Biochemist: The target is a Mesorhizobium protein with a ubiquitin-like protease domain, and the binder is a 71-residue minibinder.

Target sequence: MVDLPSTPHELRDDAHYAPAFSSTSADAHIAALNQTASSHGHGGLELGARDWLSDEHIAADYTLLIQELQRDNPDLASRTRLVDPLIAHYHLRLGSESVAARAFQRLVHNQDGNDTADFLFLPVSDASVSDPNRRGSHWSLLLVDRRERARPAAYHYDSAVGYNDAPAALLAQRLGARLELARMTQQSNGYDCGVFVLDGTRALVRRLAQRRRPGMLHLDSLVVDRLALQNRLRC

Starting binder: MSKYEGWTDEELEAHEELLLRQLKRTKKLIRRVRREGGYNPETGISEEDLQEIYKLFEEELEEVREYMRSR

Here is the predicted structure of the unmutated complex.
Amino acid sequence: MVDLPSTPHELRDDAHYAPAFSSTSADAHIAALNQTASSHGHGGLELGARDWLSDEHIAADYTLLIQELQRDNPDLASRTRLVDPLIAHYHLRLGSESVAARAFQRLVHNQDGNDTADFLFLPVSDASVSDPNRRGSHWSLLLVDRRERARPAAYHYDSAVGYNDAPAALLAQRLGARLELARMTQQSNGYDCGVFVLDGTRALVRRLAQRRRPGMLHLDSLVVDRLALQNRLRC
Amino acid sequence: MSKYEGWTDEELEAHEELLLRQLKRTKKLIRRVRREGGYNPETGISEEDLQEIYKLFEEELEEVREYMRSR
Repeated sequence: MVDLPSTPHELRDDAHYAPAFSSTSADAHIAALNQTASSHGHGGLELGARDWLSDEHIAADYTLLIQELQRDNPDLASRTRLVDPLIAHYHLRLGSESVAARAFQRLVHNQDGNDTADFLFLPVSDASVSDPNRRGSHWSLLLVDRRERARPAAYHYDSAVGYNDAPAALLAQRLGARLELARMTQQSNGYDCGVFVLDGTRALVRRLAQRRRPGMLHLDSLVVDRLALQNRLRC
Repeated sequence: MSKYEGWTDEELEAHEELLLRQLKRTKKLIRRVRREGGYNPETGISEEDLQEIYKLFEEELEEVREYMRSR
């Protein structure tokens, strides 16, 4: 089966209906309204068993992860940026060169004005707000390793290989990083790509916390766990 | 010439609804960052970043509404 764009980050940002190839726009509208209702209360964020992840789901788990990292390895936490999908998408990828450069400067400097950002984790979306016939349909992950500030390396992890190569390449270029080969386990359904981003990020952070050598940053044995994510977001 | 040419009424209305949700969510994030001193040190996201994104959503919302009014 062709793994069609059913990953709805921009469509849930826009995410209220199926991509433009669907003839049942009303069903997509109803799904988008249900997504809105699920985010009403304080506390948890709901994620269904076959739901596409929105930027809100990614941002929420990134907040949990950085808090965990701050407790467990505060030095690595201070050197890591789990980039908000809004910033990665609207400032770094779609923004003008000057908007992107300014956002990059704010991202890599801490509150004291020091560039402490050794590792940038960026959710990558294929969405374009300006393309009326295409909505966001896929998430992937870009890790930028800046420990050698003069020669940053970028690793693009895509659970539908090749799908997000163009937006990932633009991000890498804007961050001054050379793309390196990276592998990731391929998704077997149409809705888990955001789960691969989050579990991929968590696996890479664990490897960095264990001081693993950087040449082995492949994720081709990654096992994803949607239920664990659902439980984290509920709390 | 409009980027919305060829969109159905249902697609336009769904797009408007999504933009309204994104504006609400972004405004909520802005208020949270303001309470934290205008900067979220855990993520590096600033109020300035969020205000710029809010404005992008506002501009897109006005564009889709203008198209819907003029069709």

Where do they meet?

Structural biologist: Every structure here is predicted, and each effect reflects a computed assessment of the interface, not a measurement. The binder's second helix lays Ile53 and Phe57 against the target's Leu86 and Tyr90, beside a salt bridge from binder Asp49 to target Arg106. Arg25 in its first helix pairs with target Asp55, while the connecting loop reaches target Asp84, Ile87 and Gln111.

Biochemist: What does Y4V+P41T do to the binder?

Structural biologist: Predicted binding is about the same, so the starting design stays. Both positions lie in loops. Val4 loses the tyrosine's faint contact with target Pro132, while Thr41 rests against target Gln111, which proline only grazed. The binder shifts and its Asp49 gains a hydrogen bond to target His91, with no net benefit.

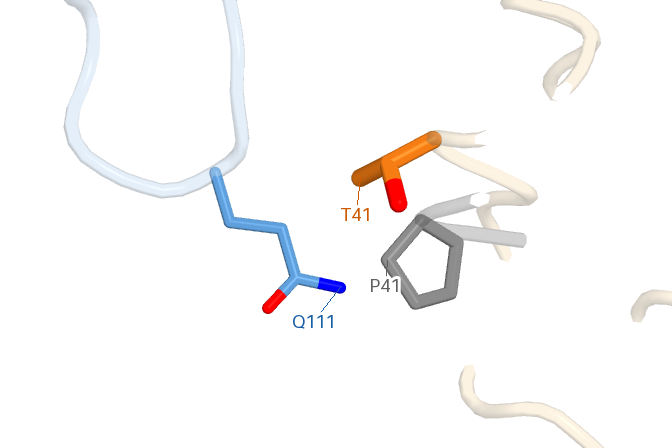
P41T is shown beside target Gln111, with the old side chain gray, the new one orange and target residues blue. Dashes in these pictures mark polar contacts in a single prediction; the description keeps to bonds found in a majority of the models.

Biochemist: And Y4F alone?

Structural biologist: The modelled interface is essentially as good as before, and the mutation is set aside. Removing the hydroxyl shifts the pose and ends the marginal contact with target Pro132, which apparently contributes little.

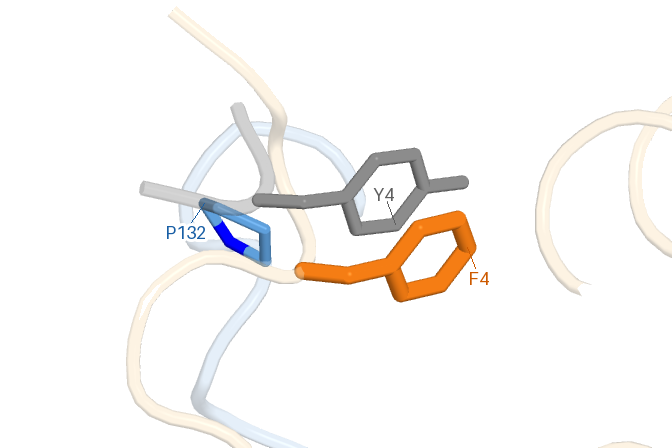
Y4F is shown with target Pro132.

Biochemist: What about P41E?

Structural biologist: Again, predicted binding hardly changes, and the starting design stands. Glutamate forms a hydrogen bond to target Gln111, and binder Ile53 trades target Tyr90 for Ile87 as the pose moves. An added hydrogen bond need not be a gain.

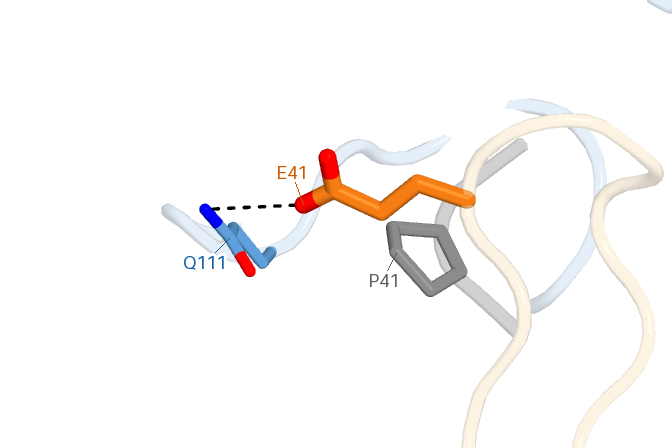
P41E is shown with target Gln111.

Biochemist: How does Y39I fare, in the same loop?

Structural biologist: It is expected to be a weaker binder and is dropped. Tyr39 lies against target Gln111, whereas the mutant cannot be placed reliably. A short, branched side chain may be a poor substitute for the ring's reach and flat face.

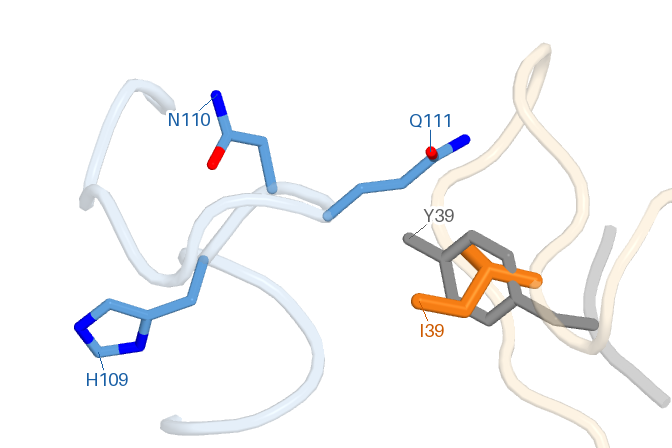
Y39I is shown with target His109, Asn110 and Gln111.

Biochemist: What happens with H15A+E17Q+L18F in the first helix?

Structural biologist: The modelled interface improves, making this the best design so far. None of the original residues has a steady target contact, nor does Ala15 or Gln17, but in the shifted pose Phe18 meets target Arg135. Aromatic rings sit well against arginine, a plausible explanation, although the three mutations share the credit.

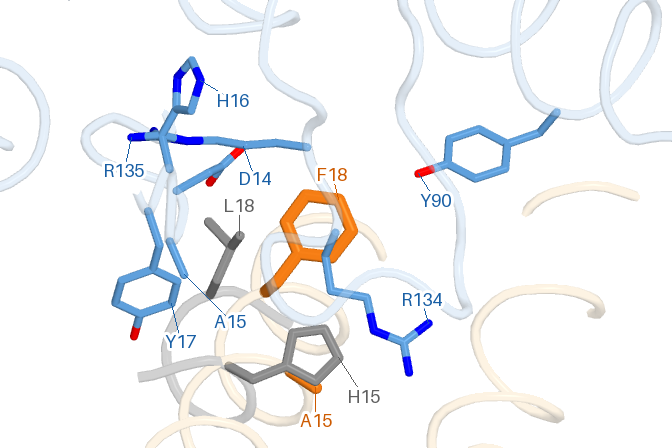
L18F and H15A are shown with target residues including Tyr90, Arg134 and Arg135.

Biochemist: And L50K on that design?

Structural biologist: It is predicted to bind far worse, so leucine stays. Leu50, in the second helix, only brushes target Leu86, yet the mutant has no dependable pose. Lysine may bring charge into a nonpolar environment or disturb the binder's own packing.

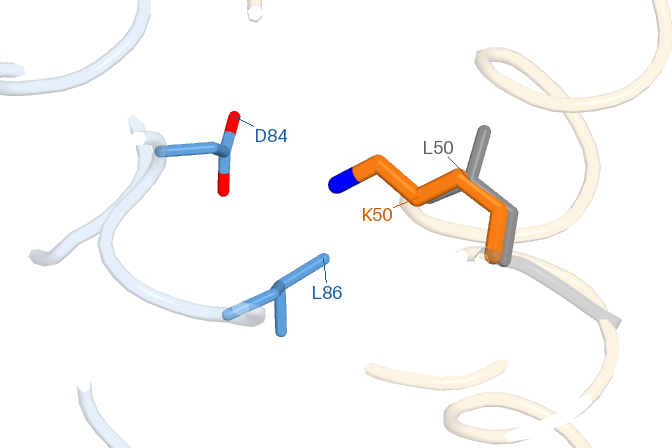
L50K is laid onto the earlier pose, near target Asp84 and Leu86.

Biochemist: What of F18W+R35M+E42L?

Structural biologist: Expected binding is about level, and none is kept. In the loop, Leu42 retains glutamate's contact with target Ile66 and adds Gln70. However, Trp18 gives up target Arg135 and merely skims Tyr90, and binder Gln22 loses its hydrogen bond to target Asp55 as the pose shifts. Position 35, in the first helix, has no steady contact either way. Gains and losses may cancel.

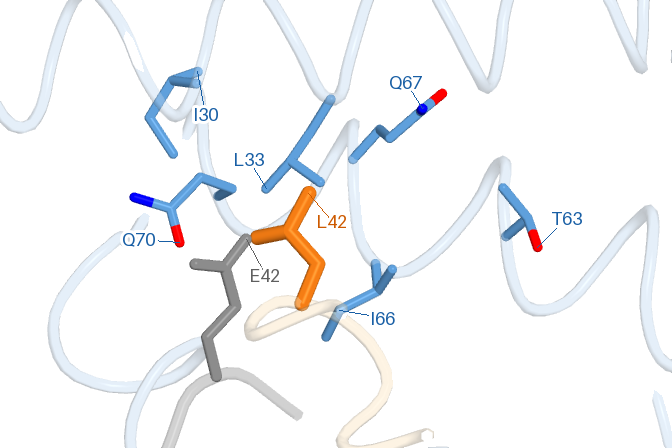
E42L is shown with target residues including Ile66 and Gln70.

Biochemist: How about D49H?

Structural biologist: This is predicted to destabilize the complex severely and is discarded. Binder Asp49 sits against target Ile87 and His91 while pairing with Arg106. With histidine, no convincing arrangement emerges, probably because a bulkier, mostly neutral ring cannot replace that salt bridge.

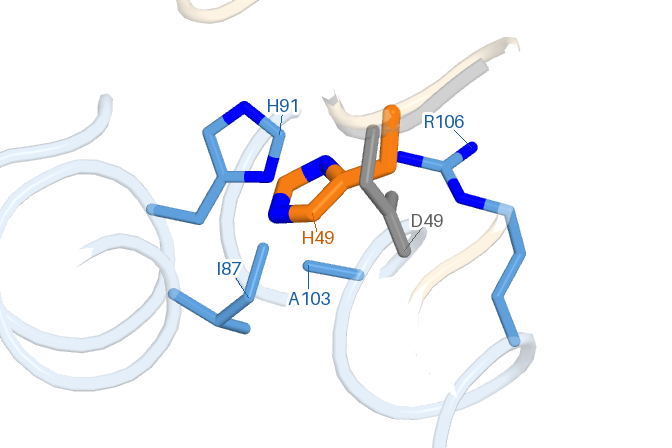
D49H is laid onto the earlier pose, near target Ile87, His91, Ala103 and Arg106.

Biochemist: Back in the loop, what does T43M do?

Structural biologist: The mutant is expected to be a stronger binder and becomes the best design so far. Thr43 only grazes target Leu82, while methionine also reaches Thr63, Ile66, Val83, Asp84 and Leu107. Each contact is light, but a long, flexible, nonpolar side chain seems to fit this surface better.

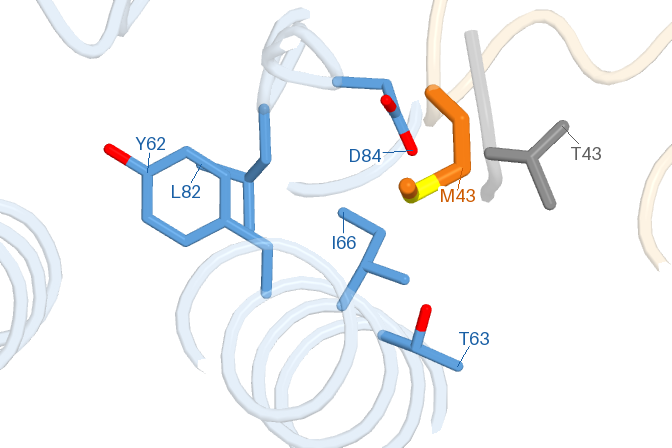
T43M is shown with target Tyr62, Thr63, Ile66, Leu82 and Asp84.

Biochemist: And Q22D in the first helix?

Structural biologist: The modelled interface deteriorates, so Gln22 remains. Its hydrogen bond to target Asp55 gives way to a faint contact with Tyr90, perhaps because the two aspartates repel. The binder shifts, picking up target contacts at Pro132, Asn133 and Gln111, but its Arg25 loses a salt bridge to target Asp84 and contact with Leu86.

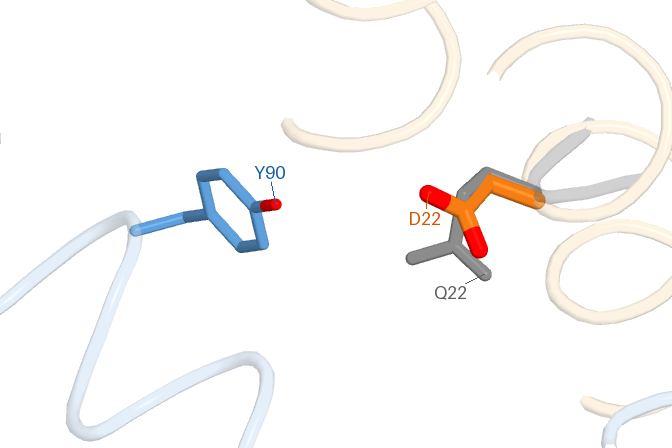
Q22D is shown near target Tyr90, with the old binder laid onto the new pose.

Biochemist: What comes of M43P?

Structural biologist: Predicted binding is much worse, and methionine is retained. The mutant has no trustworthy placement. Proline lacks methionine's reach toward target Thr63 and Ile66, constrains the loop and has no backbone NH to donate, any of which could matter.

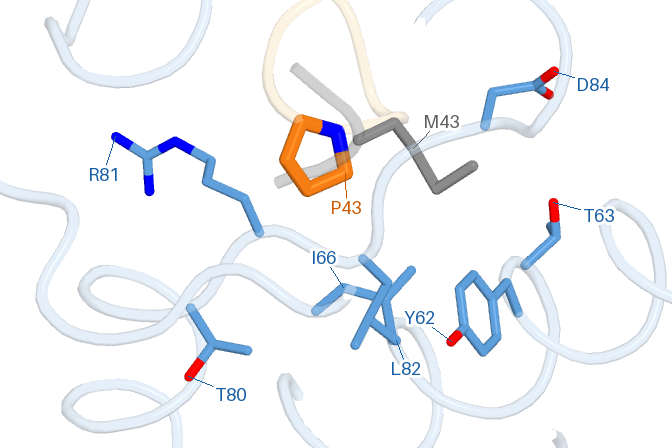
M43P is laid onto the earlier pose, with target residues including Thr63, Ile66, Leu82 and Asp84.

Biochemist: Next door, what about E42A?

Structural biologist: It is predicted to stabilize the complex greatly and is carried forward. Like glutamate, Ala42 contacts target Ile66 and makes a backbone hydrogen bond with Leu82. The gains appear at binder Met43, which settles against target Ala59 and Tyr62 and bonds backbone to backbone with Asp84, although binder Arg25 loses its salt bridge to target Asp55. A small side chain may let the loop seat closer. That would fit the lack of gain with leucine here, though other mutations accompanied it.

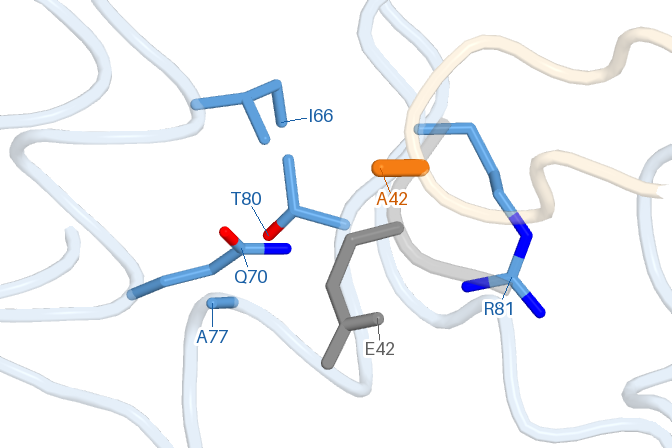
E42A is shown with target Ile66, Gln70, Ala77, Thr80 and Arg81.

Biochemist: How does Y4F+I45L compare?

Structural biologist: It is predicted to bind better and is now the best design so far. In the loop, Ile45 by this stage contacts only target Asp84, while Leu45 also reaches Ile87. The pose shifts and binder Arg25 regains target Asp55. Position 4 has no steady contact before or after, and Y4F was neutral earlier, so leucine's shape is the likelier cause, though it is not tested alone.

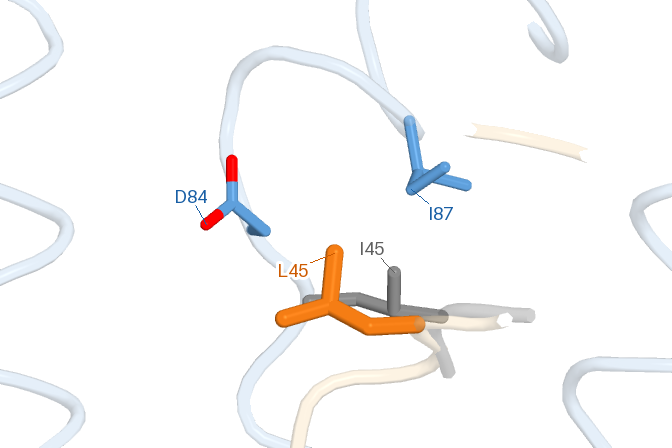
I45L is shown with target Asp84 and Ile87.

Biochemist: And F18L+M43T, restoring two starting residues?

Structural biologist: The modelled interface deteriorates sharply, so neither is adopted. Phe18 lies against target Arg134 and Arg135, whereas leucine scarcely reaches Arg135. Thr43 keeps the backbone bond to target Asp84 but loses methionine's packing against it and against Ala59, Tyr62 and Thr63. Binder Tyr39 also leaves target Asn110 as the pose moves. Lost packing is the likely cost, with each mutation's share unknown.

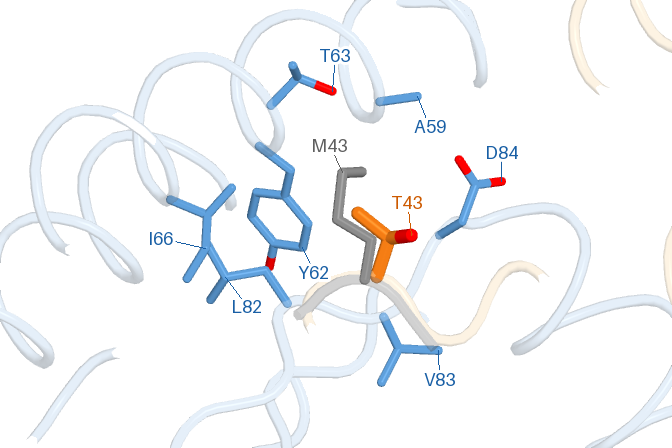
M43T is shown with target residues including Ala59, Tyr62, Thr63 and Asp84.

Biochemist: What does R32M+L45M+R65K give?

Structural biologist: A much weaker binder is expected, and the mutant is dropped. Met32, in the first helix, loses arginine's slight contact with target Thr63. Met45 still meets target Asp84 and Ile87, and position 65 in the second helix has no steady contact either way. The pose shifts and binder Met43 loses target Ala59, but these modest changes do not explain so large a decline.

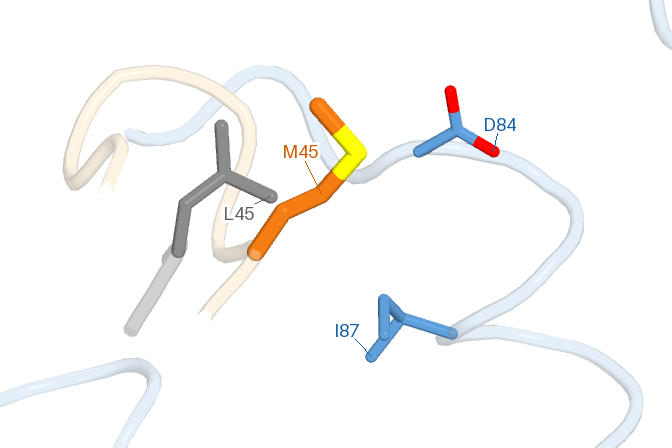
L45M is shown with target Asp84 and Ile87.

Biochemist: What about D49K?

Structural biologist: It is predicted to destabilize the complex greatly, so aspartate stays. Lysine puts a positive charge where Asp49 pairs with target Arg106, and the binder has no reliable pose. Together with the histidine mutant, this suggests that the negative charge matters.

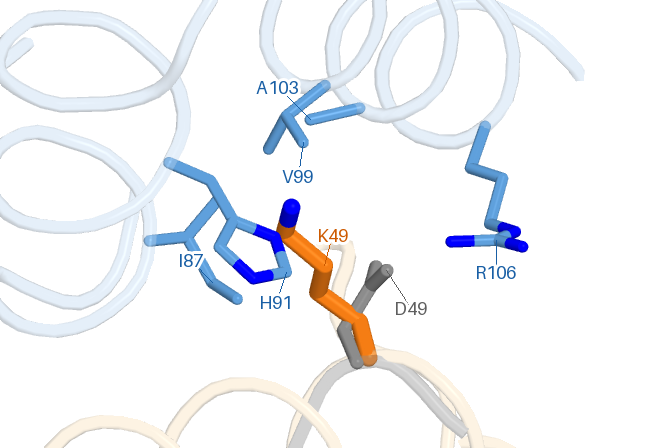
D49K is laid onto the earlier pose, with target residues including Ile87, His91 and Arg106.

Biochemist: Which design is best overall?

Structural biologist: The one carrying Y4F+H15A+E17Q+L18F+E42A+T43M+I45L. It is predicted to bind far better than the start, with a confidently modelled interface.

Final binder: MSKFEGWTDEELEAAEQFLLRQLKRTKKLIRRVRREGGYNPAMGLSEEDLQEIYKLFEEELEEVREYMRSR

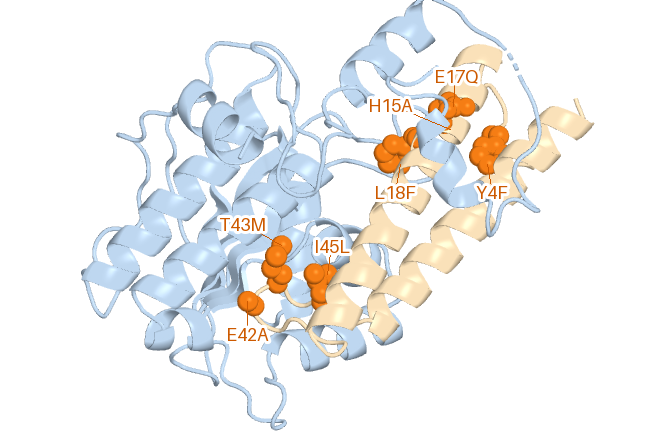
The final complex has the target in pale blue, the binder in pale orange and side chains that differ from the start as orange spheres.

Biochemist: So what does this target want from a binder?

Structural biologist: The predictions favor a loop that bonds to the backbone of target Leu82 and Asp84. In that loop, they prefer a small residue at 42, a long nonpolar one at 43 against target Ala59, Tyr62 and Thr63, probably leucine at 45, and tyrosine at 39 beside target Gln111.

On the binder's second helix, they favor Asp49 facing target Arg106, and leucine at 50. Nonpolar Ile53 and Phe57 cover target Leu86 and Tyr90, though neither is varied. On the first helix, neutral Gln22 and positive Arg25 complement target Asp55, while Phe18 appears to suit target Arg134 and Arg135.

They argue against histidine or lysine at binder position 49, lysine at 50, aspartate at 22, isoleucine at 39, and proline or threonine at 43.